User: The target is a helix-turn-helix transcriptional regulator from a Deltaproteobacteria bacterium.

Target sequence: MTGQDLKKWRKRWGITQIELARLLGTYQETISRWEREKRGIPSHLSLALEALEHRLMKGGKNGFAGRMPRVQKAK

Starting nanobody, numbered sequentially: QVQLVESGGGVVQPGRSLRLSCAASGSDMILLEEGWYRQAPGKQRELVASINIVIGTPNYADSVKGRFTISRDNSKNTMYLQMNSLKPEDTAVYYCYAWYLRPRPNGRVSFYDYWGQGTQVTVSS

Modelled complex:
Amino acid sequence: MTGQDLKKWRKRWGITQIELARLLGTYQETISRWEREKRGIPSHLSLALEALEHRLMKGGKNGFAGRMPRVQKAK
Amino acid sequence: QVQLVESGGGVVQPGRSLRLSCAASGSDMILLEEGWYRQAPGKQRELVASINIVIGTPNYADSVKGRFTISRDNSKNTMYLQMNSLKPEDTAVYYCYAWYLRPRPNGRVSFYDYWGQGTQVTVSS
């Protein structure tokens, strides 16, 4: 997975660099560097993103209709 | 909307143990991360313990490693913090939190943070 592939993946889901950094337990600047560089991303990161993607696909299929009101901020 | 309710706080002597509970209301959102923060008088809120589904292993503050253990009972939708060998410096209000993700119809996602109201832990000499 290239940095360009990571950026496309993140934007497909509408995830910010800050949100992705939190998901991966790293800093926003690390995500930014990965996305700006054309070097490979660690393979364990690719596996982690695949696992998250599978959960997103399940949630989207089962929780789509009628159970997803407006977004609400939590304190 | 998710509600988080802490319980299990109290007053104990140094060296004793407490177990905190954080019961969450049901939700069709995806739980991404959950954990505990604490705030002592005159100090900033600090992370105590957390677990994130992508990382998969608990993260602990250095001050509590080896003494505190985070765990979960999925059948009760409840998270726990086992606090052993308590010290006076562990005195604080302990807050649980949970971070959720909701898939949207447009194919994007939204994120939500929820916090409990806090439970007091006092370790008095």
């Amino acid at each position: 997975m290239t940095g360009q592939d990571l950026k496309k993946w993140r934007k497909r889901w509408g995830i910010t660099q800050i949100e992705l950094a939190r998901l991966l337990g790293t800093y926003q600047e690390t995500i930014s560097r990965w996305e700006r560089e054309k070097r490979g991303i660690p393979s364990h990161l690719s596996l982690a993103l695949e696992a998250l993607e599978h959960r997103l696909m399940k949630g989207g299929k089962n929780g789509f209709a009628g159970r997803m009101p407006r977004v609400q901020k939590a304190k | 909307q998710v509600q988080l309710v802490e319980s299990g706080g109290g007053v104990v002597q140094p060296g004793r143990s407490l177990r905190l509970s954080c019961a969450a209301s049901g939700s069709d959102m995806i739980l991404l991360e959950e954990g505990w923060y604490r705030q002592a008088p005159g100090k900033q809120r600090e992370l105590v313990a957390s677990i994130n589904i992508v990382i998969g292993t608990p993260n602990y503050a250095d001050s509590v490693k080896g003494r505190f253990t985070i765990s979960r009972d999925n059948s009760k939708n409840t998270m726990y913090l086992q606090m052993n060998s308590l010290k006076p410096e562990d005195t604080a209000v302990y807050y649980c939190y949970a971070w959720y993700l909701r898939p949207r119809p447009n194919g994007r996602v939204s994120f939500y943070d929820y916090w409990g109201q806090g439970t007091q832990v006092t370790v008095s000499s």

All structures and effects here come from computation, not experiment.

What does F111->W do in the binder's CDR3?

Expert: The starting binder has no reliably modelled placement, so F111 has no assignable contacts. The swap is a predicted loss. The mutant is also unplaced, leaving the cause unclear, and the start remains the reference.

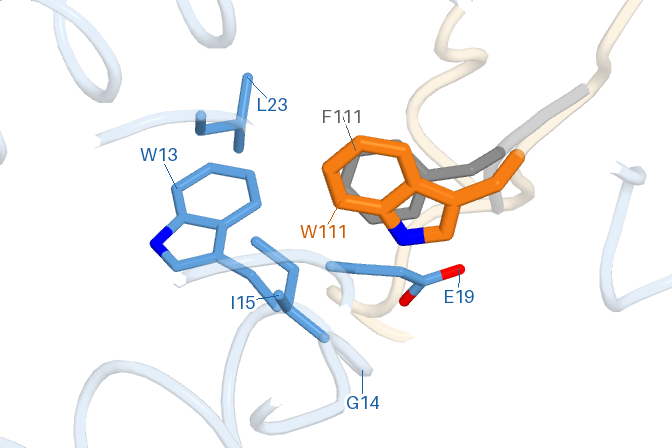
F111->W near target I15, E19 and L23, old binder overlaid on the new pose, with the old side chain gray, the new orange and target residues blue. Here and below, any dashes link polar atoms that lie close in one sampled model; only those that persist from model to model count as bonds in the text.

User: What about L101->I + P103->T + R104->L, in the same unplaced loop?

Expert: A large predicted gain makes this the reference. The binder now settles, with I101 against target L56 and T103 hydrogen-bonding to that leucine's backbone, while binder L104 finds no lasting partner. Pairing nonpolar packing with a hydrogen bond may anchor CDR3, but no swap can be credited alone.

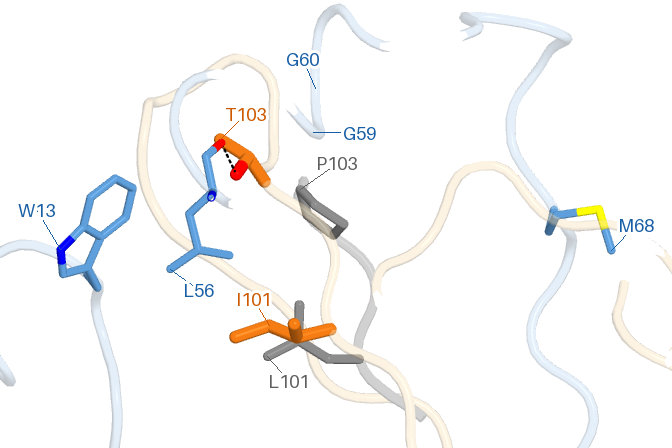
P103->T and L101->I near target W13 and L56.

User: And I53->Y + Y100->K? I53 in CDR2 grazes target R55, and Y100 in CDR3 has no stable contact.

Expert: This is a predicted gain, and both swaps join the reference. Neither new side chain holds the target steadily, but the binder shifts: its F111 meets target L23, and its I55 leaves target G25. The benefit may be indirect.

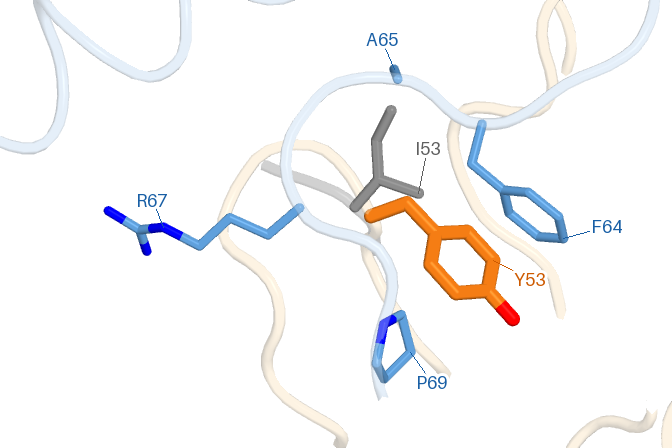
I53->Y near target F64 and R67, old binder overlaid on the new pose.

User: How does Y53->L + W99->R fare? Binder Y53 lacks a steady partner, while W99 in CDR3 rests against target R22 and L23.

Expert: It brings a large predicted loss, with no dependable placement. Arginine would replace a broad aromatic surface with positive charge beside target R22, a plausible cause, though the other swap may contribute.

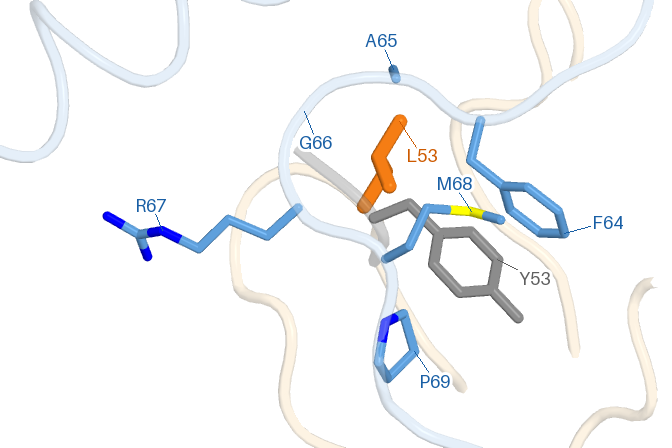
Y53->L near target F64 and M68, overlaid on the earlier pose.

User: What of L32->A alone? This CDR1 leucine touches target L23.

Expert: The predicted loss is large, and the binder no longer docks convincingly. Alanine is probably too short to maintain the hydrophobic packing between the leucines.

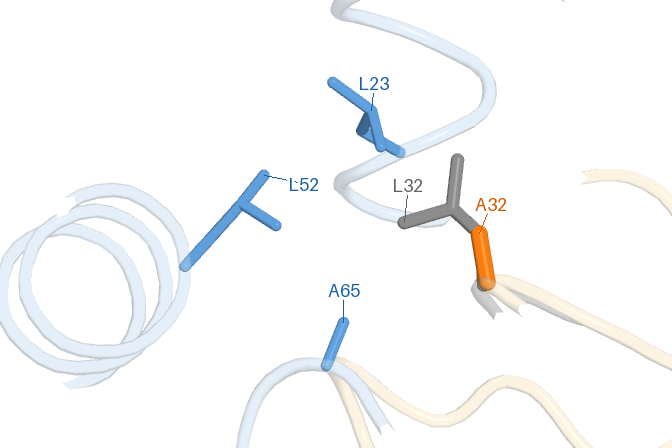
L32->A near target L23 and L52, overlaid on the earlier pose.

User: Also in CDR1, S27->R + D28->Y + E33->P? S27 brushes target N62, D28 brushes target G59 and N62, and E33 forms a salt bridge with target R22.

Expert: Together they give a large predicted loss and an uncertain position. Proline removes the bridging charge and constrains the backbone, which could explain it, but its effect is not isolated.

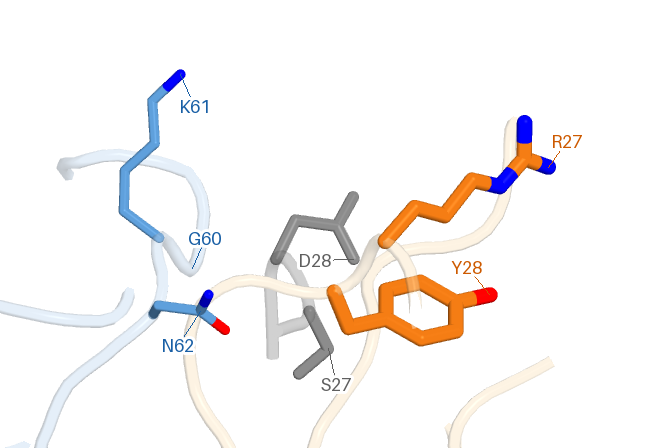
D28->Y and S27->R near target K61 and N62, overlaid on the earlier pose.

User: What about L31->M + I51->L + V54->Y, across CDR1 and CDR2? Only V54 has a steady contact, with target L23.

Expert: A large loss is predicted, without a trustworthy pose. Tyrosine may be too bulky for the valine's space, or the other swaps may disturb the loops.

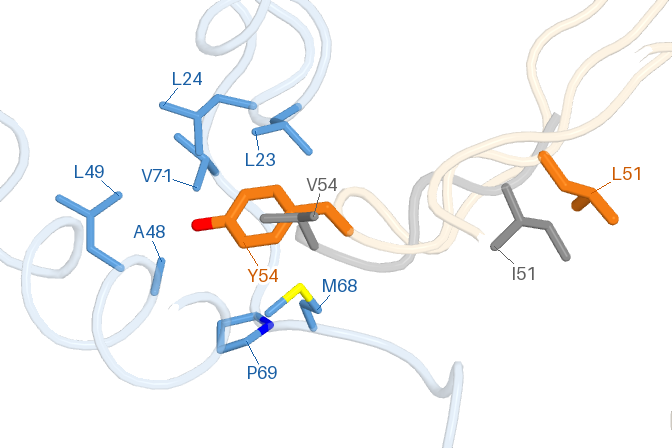
V54->Y and I51->L near target L23, L24 and M68.

User: And I30->R + V109->Y + F111->K? I30 in CDR1 lies against target R55 and L56. In CDR3, V109 touches target W13, I15 and L56 and shares a backbone hydrogen bond with that tryptophan, while F111 covers target I15, E19 and L23.

Expert: This mutant shows a large predicted loss and fails to settle. Two positive charges and a bigger ring probably suit this mostly nonpolar surface poorly.

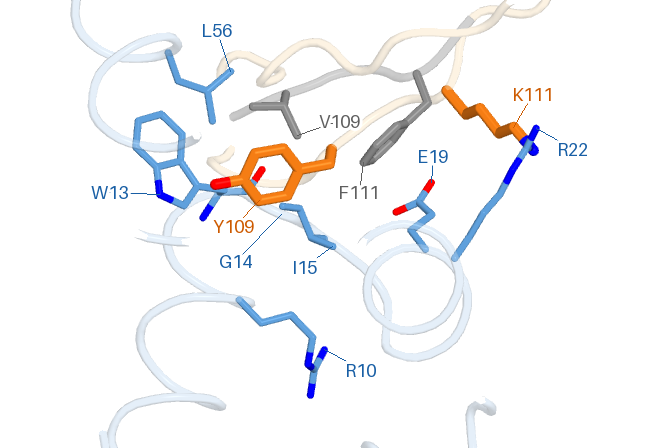
V109->Y and F111->K near target W13, I15 and E19, overlaid on the earlier pose.

User: How about I101->L + V109->W + F111->N? That changes the same two CDR3 residues, plus I101, which touches target L56.

Expert: Again the predicted loss is large, with no clear docking. Tryptophan may crowd the site, and asparagine gives up phenylalanine's nonpolar surface, but the three effects cannot be separated.

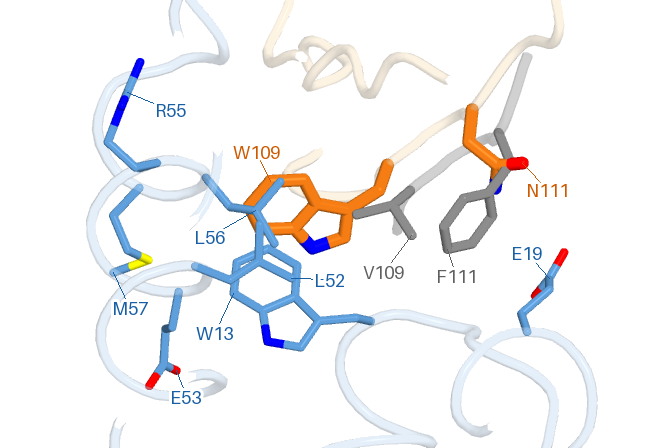
V109->W and F111->N near target W13, E19 and L56, overlaid on the earlier pose.

User: What does D28->Y + Y53->D + T103->V do? Binder D28 skims target G59 and N62, binder Y53 has no firm contact, and binder T103 bonds to target L56's backbone.

Expert: It causes a large predicted loss and leaves the pose unresolved. Valine resembles threonine in shape but lacks its hydrogen-bonding hydroxyl, which may be part of the reason.

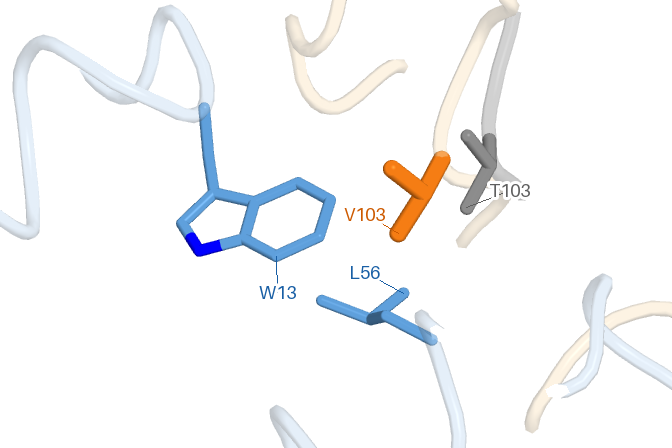
T103->V near target W13 and L56, overlaid on the earlier pose.

User: And Y97->M? This CDR3 tyrosine only just reaches target R22.

Expert: The result is a large predicted loss, with no reliable placement. So light a contact hardly explains it; perhaps the ring supports the base of the loop.

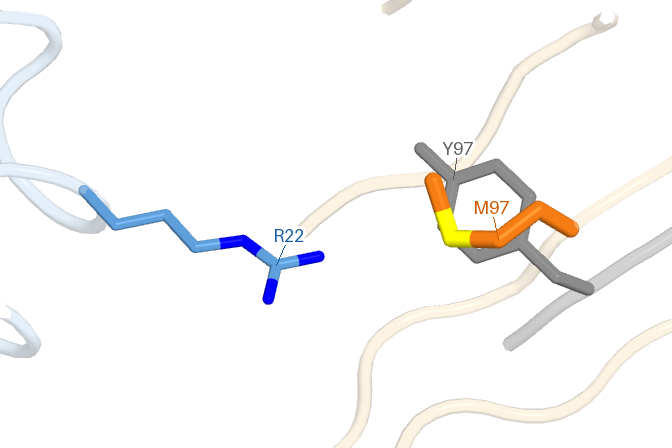
Y97->M near target R22.

User: What about G26->D + D113->N? G26 in CDR1 has no regular partner, and D113 in CDR3 forms a salt bridge with target R22.

Expert: The pair yields a large predicted loss and no settled complex. Asparagine keeps aspartate's size without its charge, suggesting that the bridge matters, although losing glycine's flexibility could also hurt.

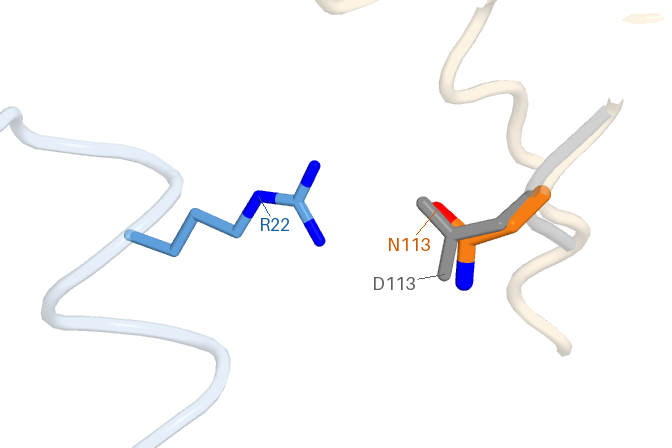
D113->N near target R22, overlaid on the earlier pose.

User: How does R108->K fare? This CDR3 arginine leans on target W13.

Expert: It gives a predicted gain and becomes the reference. The lysine keeps that contact and hydrogen-bonds to the backbone of target K11 and R12. The pose adjusts, bringing binder L32 against target L52. Lysine's compact charged tip may fit those backbone carbonyls better.

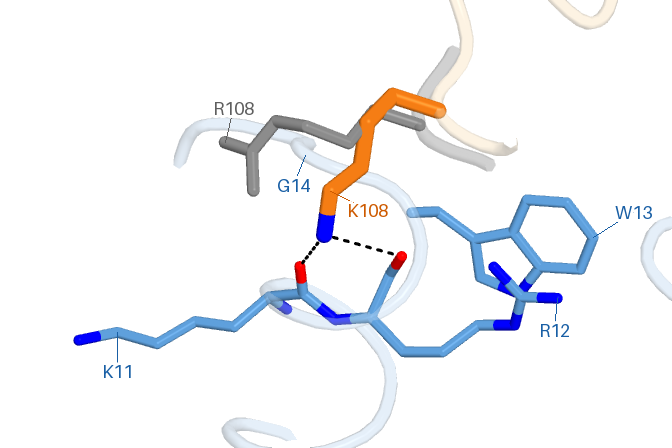
R108->K near target K11, R12 and W13.

User: And V109->A + S110->A? Binder V109 still touches target W13, I15 and L56, while binder S110 touches nothing consistently.

Expert: The prediction is essentially unchanged, so the reference stays. Binder A109 loses target L56 but keeps the other two contacts and the backbone hydrogen bond, which may matter more than side-chain bulk.

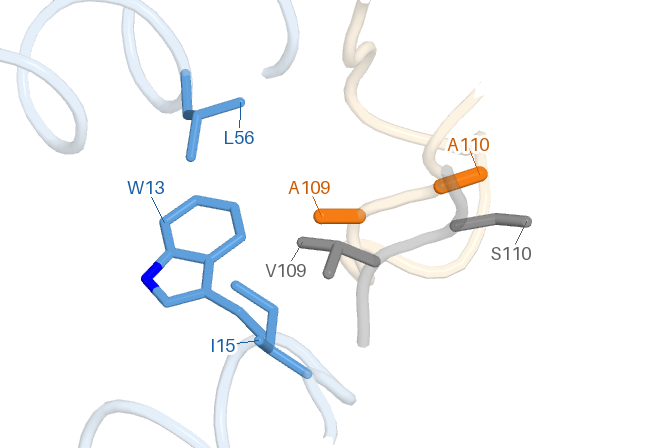
V109->A and S110->A near target W13, I15 and L56.

User: What about V109->A alone, starting from those same contacts?

Expert: It comes out about level and is not kept. In a shifted pose, the alanine packs only against target W13, with the backbone bond intact. Valine's extra packing appears dispensable.

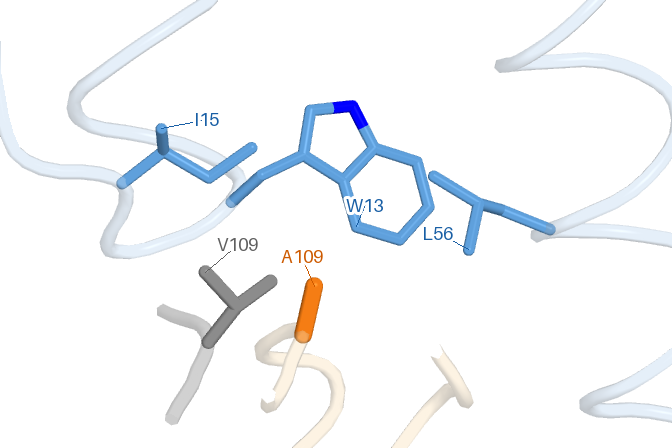
V109->A near target W13, I15 and L56.

User: And L32->A + G56->A + S110->A? Binder L32 touches target L23 and L52; G56 in CDR2 and S110 in CDR3 lack stable contacts.

Expert: A large predicted loss follows, with no credible placement. Shortening L32 is the likeliest cause, since that swap was costly alone.

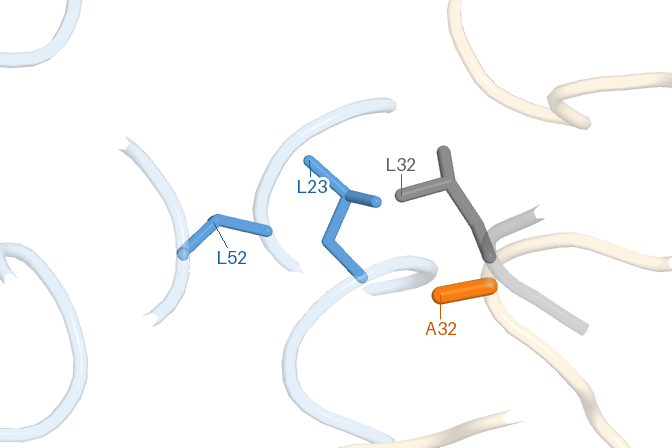
L32->A near target L23 and L52.

User: What of L32->A + V109->A, trimming the side chains against target L23 and L52 and target W13, I15 and L56?

Expert: This too is a large predicted loss. The binder moves, and its A32 scarcely reaches target L23. Its A109 retains the backbone bond and packs against target I15. As V109->A alone is neutral, the missing leucine is probably responsible.

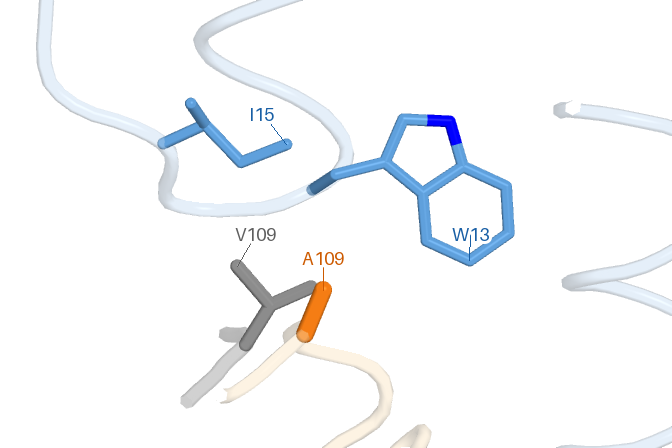
V109->A near target W13 and I15, old binder overlaid on the new pose.

User: How about Y53->D + D113->H? Binder Y53 now rests on target M68, and binder D113 pairs with target R22.

Expert: The mutant suffers a large predicted loss and cannot be placed with confidence. Removing the aromatic packing, the salt bridge or both could account for it.

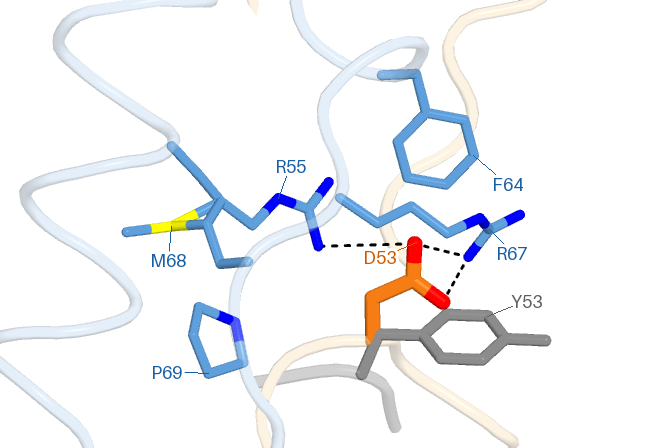
Y53->D near target F64, R67 and M68.

User: Which design is best overall?

Expert: The one carrying I53->Y + Y100->K + L101->I + P103->T + R104->L + R108->K, a large predicted gain over the start, with a confidently modelled interface.

Its sequence: QVQLVESGGGVVQPGRSLRLSCAASGSDMILLEEGWYRQAPGKQRELVASINYVIGTPNYADSVKGRFTISRDNSKNTMYLQMNSLKPEDTAVYYCYAWKIRTLPNGKVSFYDYWGQGTQVTVSS

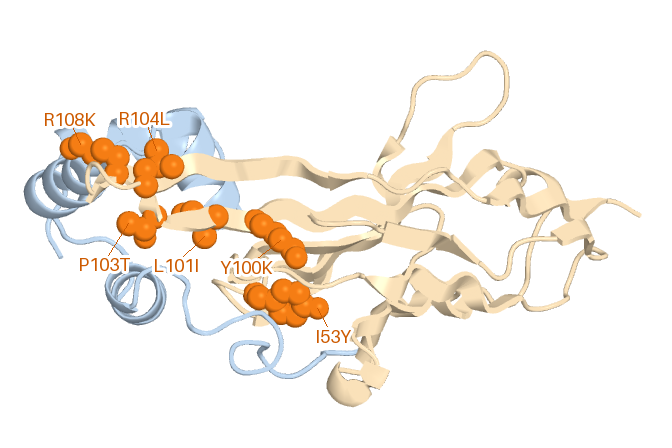
The final complex, with the target pale blue, the binder pale orange and side chains differing from the start as orange spheres.

User: What does this target want from a binder?

Expert: The predictions favor hydrophobic cover for target L23, L52 and L56, supplied by aliphatic binder residues I30, L32, V54 and I101 and aromatic W99 and F111. They also favor acidic binder E33 and D113 beside target R22, and hydrogen bonds to the target backbone from binder T103, K108 and the main chain at 109, where valine or alanine serves.

Single swaps most directly support leucine at binder position 32, tyrosine at 97 and lysine at 108, and disfavor tryptophan at 111. Combined swaps argue, less certainly, against charging the hydrophobic contacts, removing either acid or placing a large ring at 109.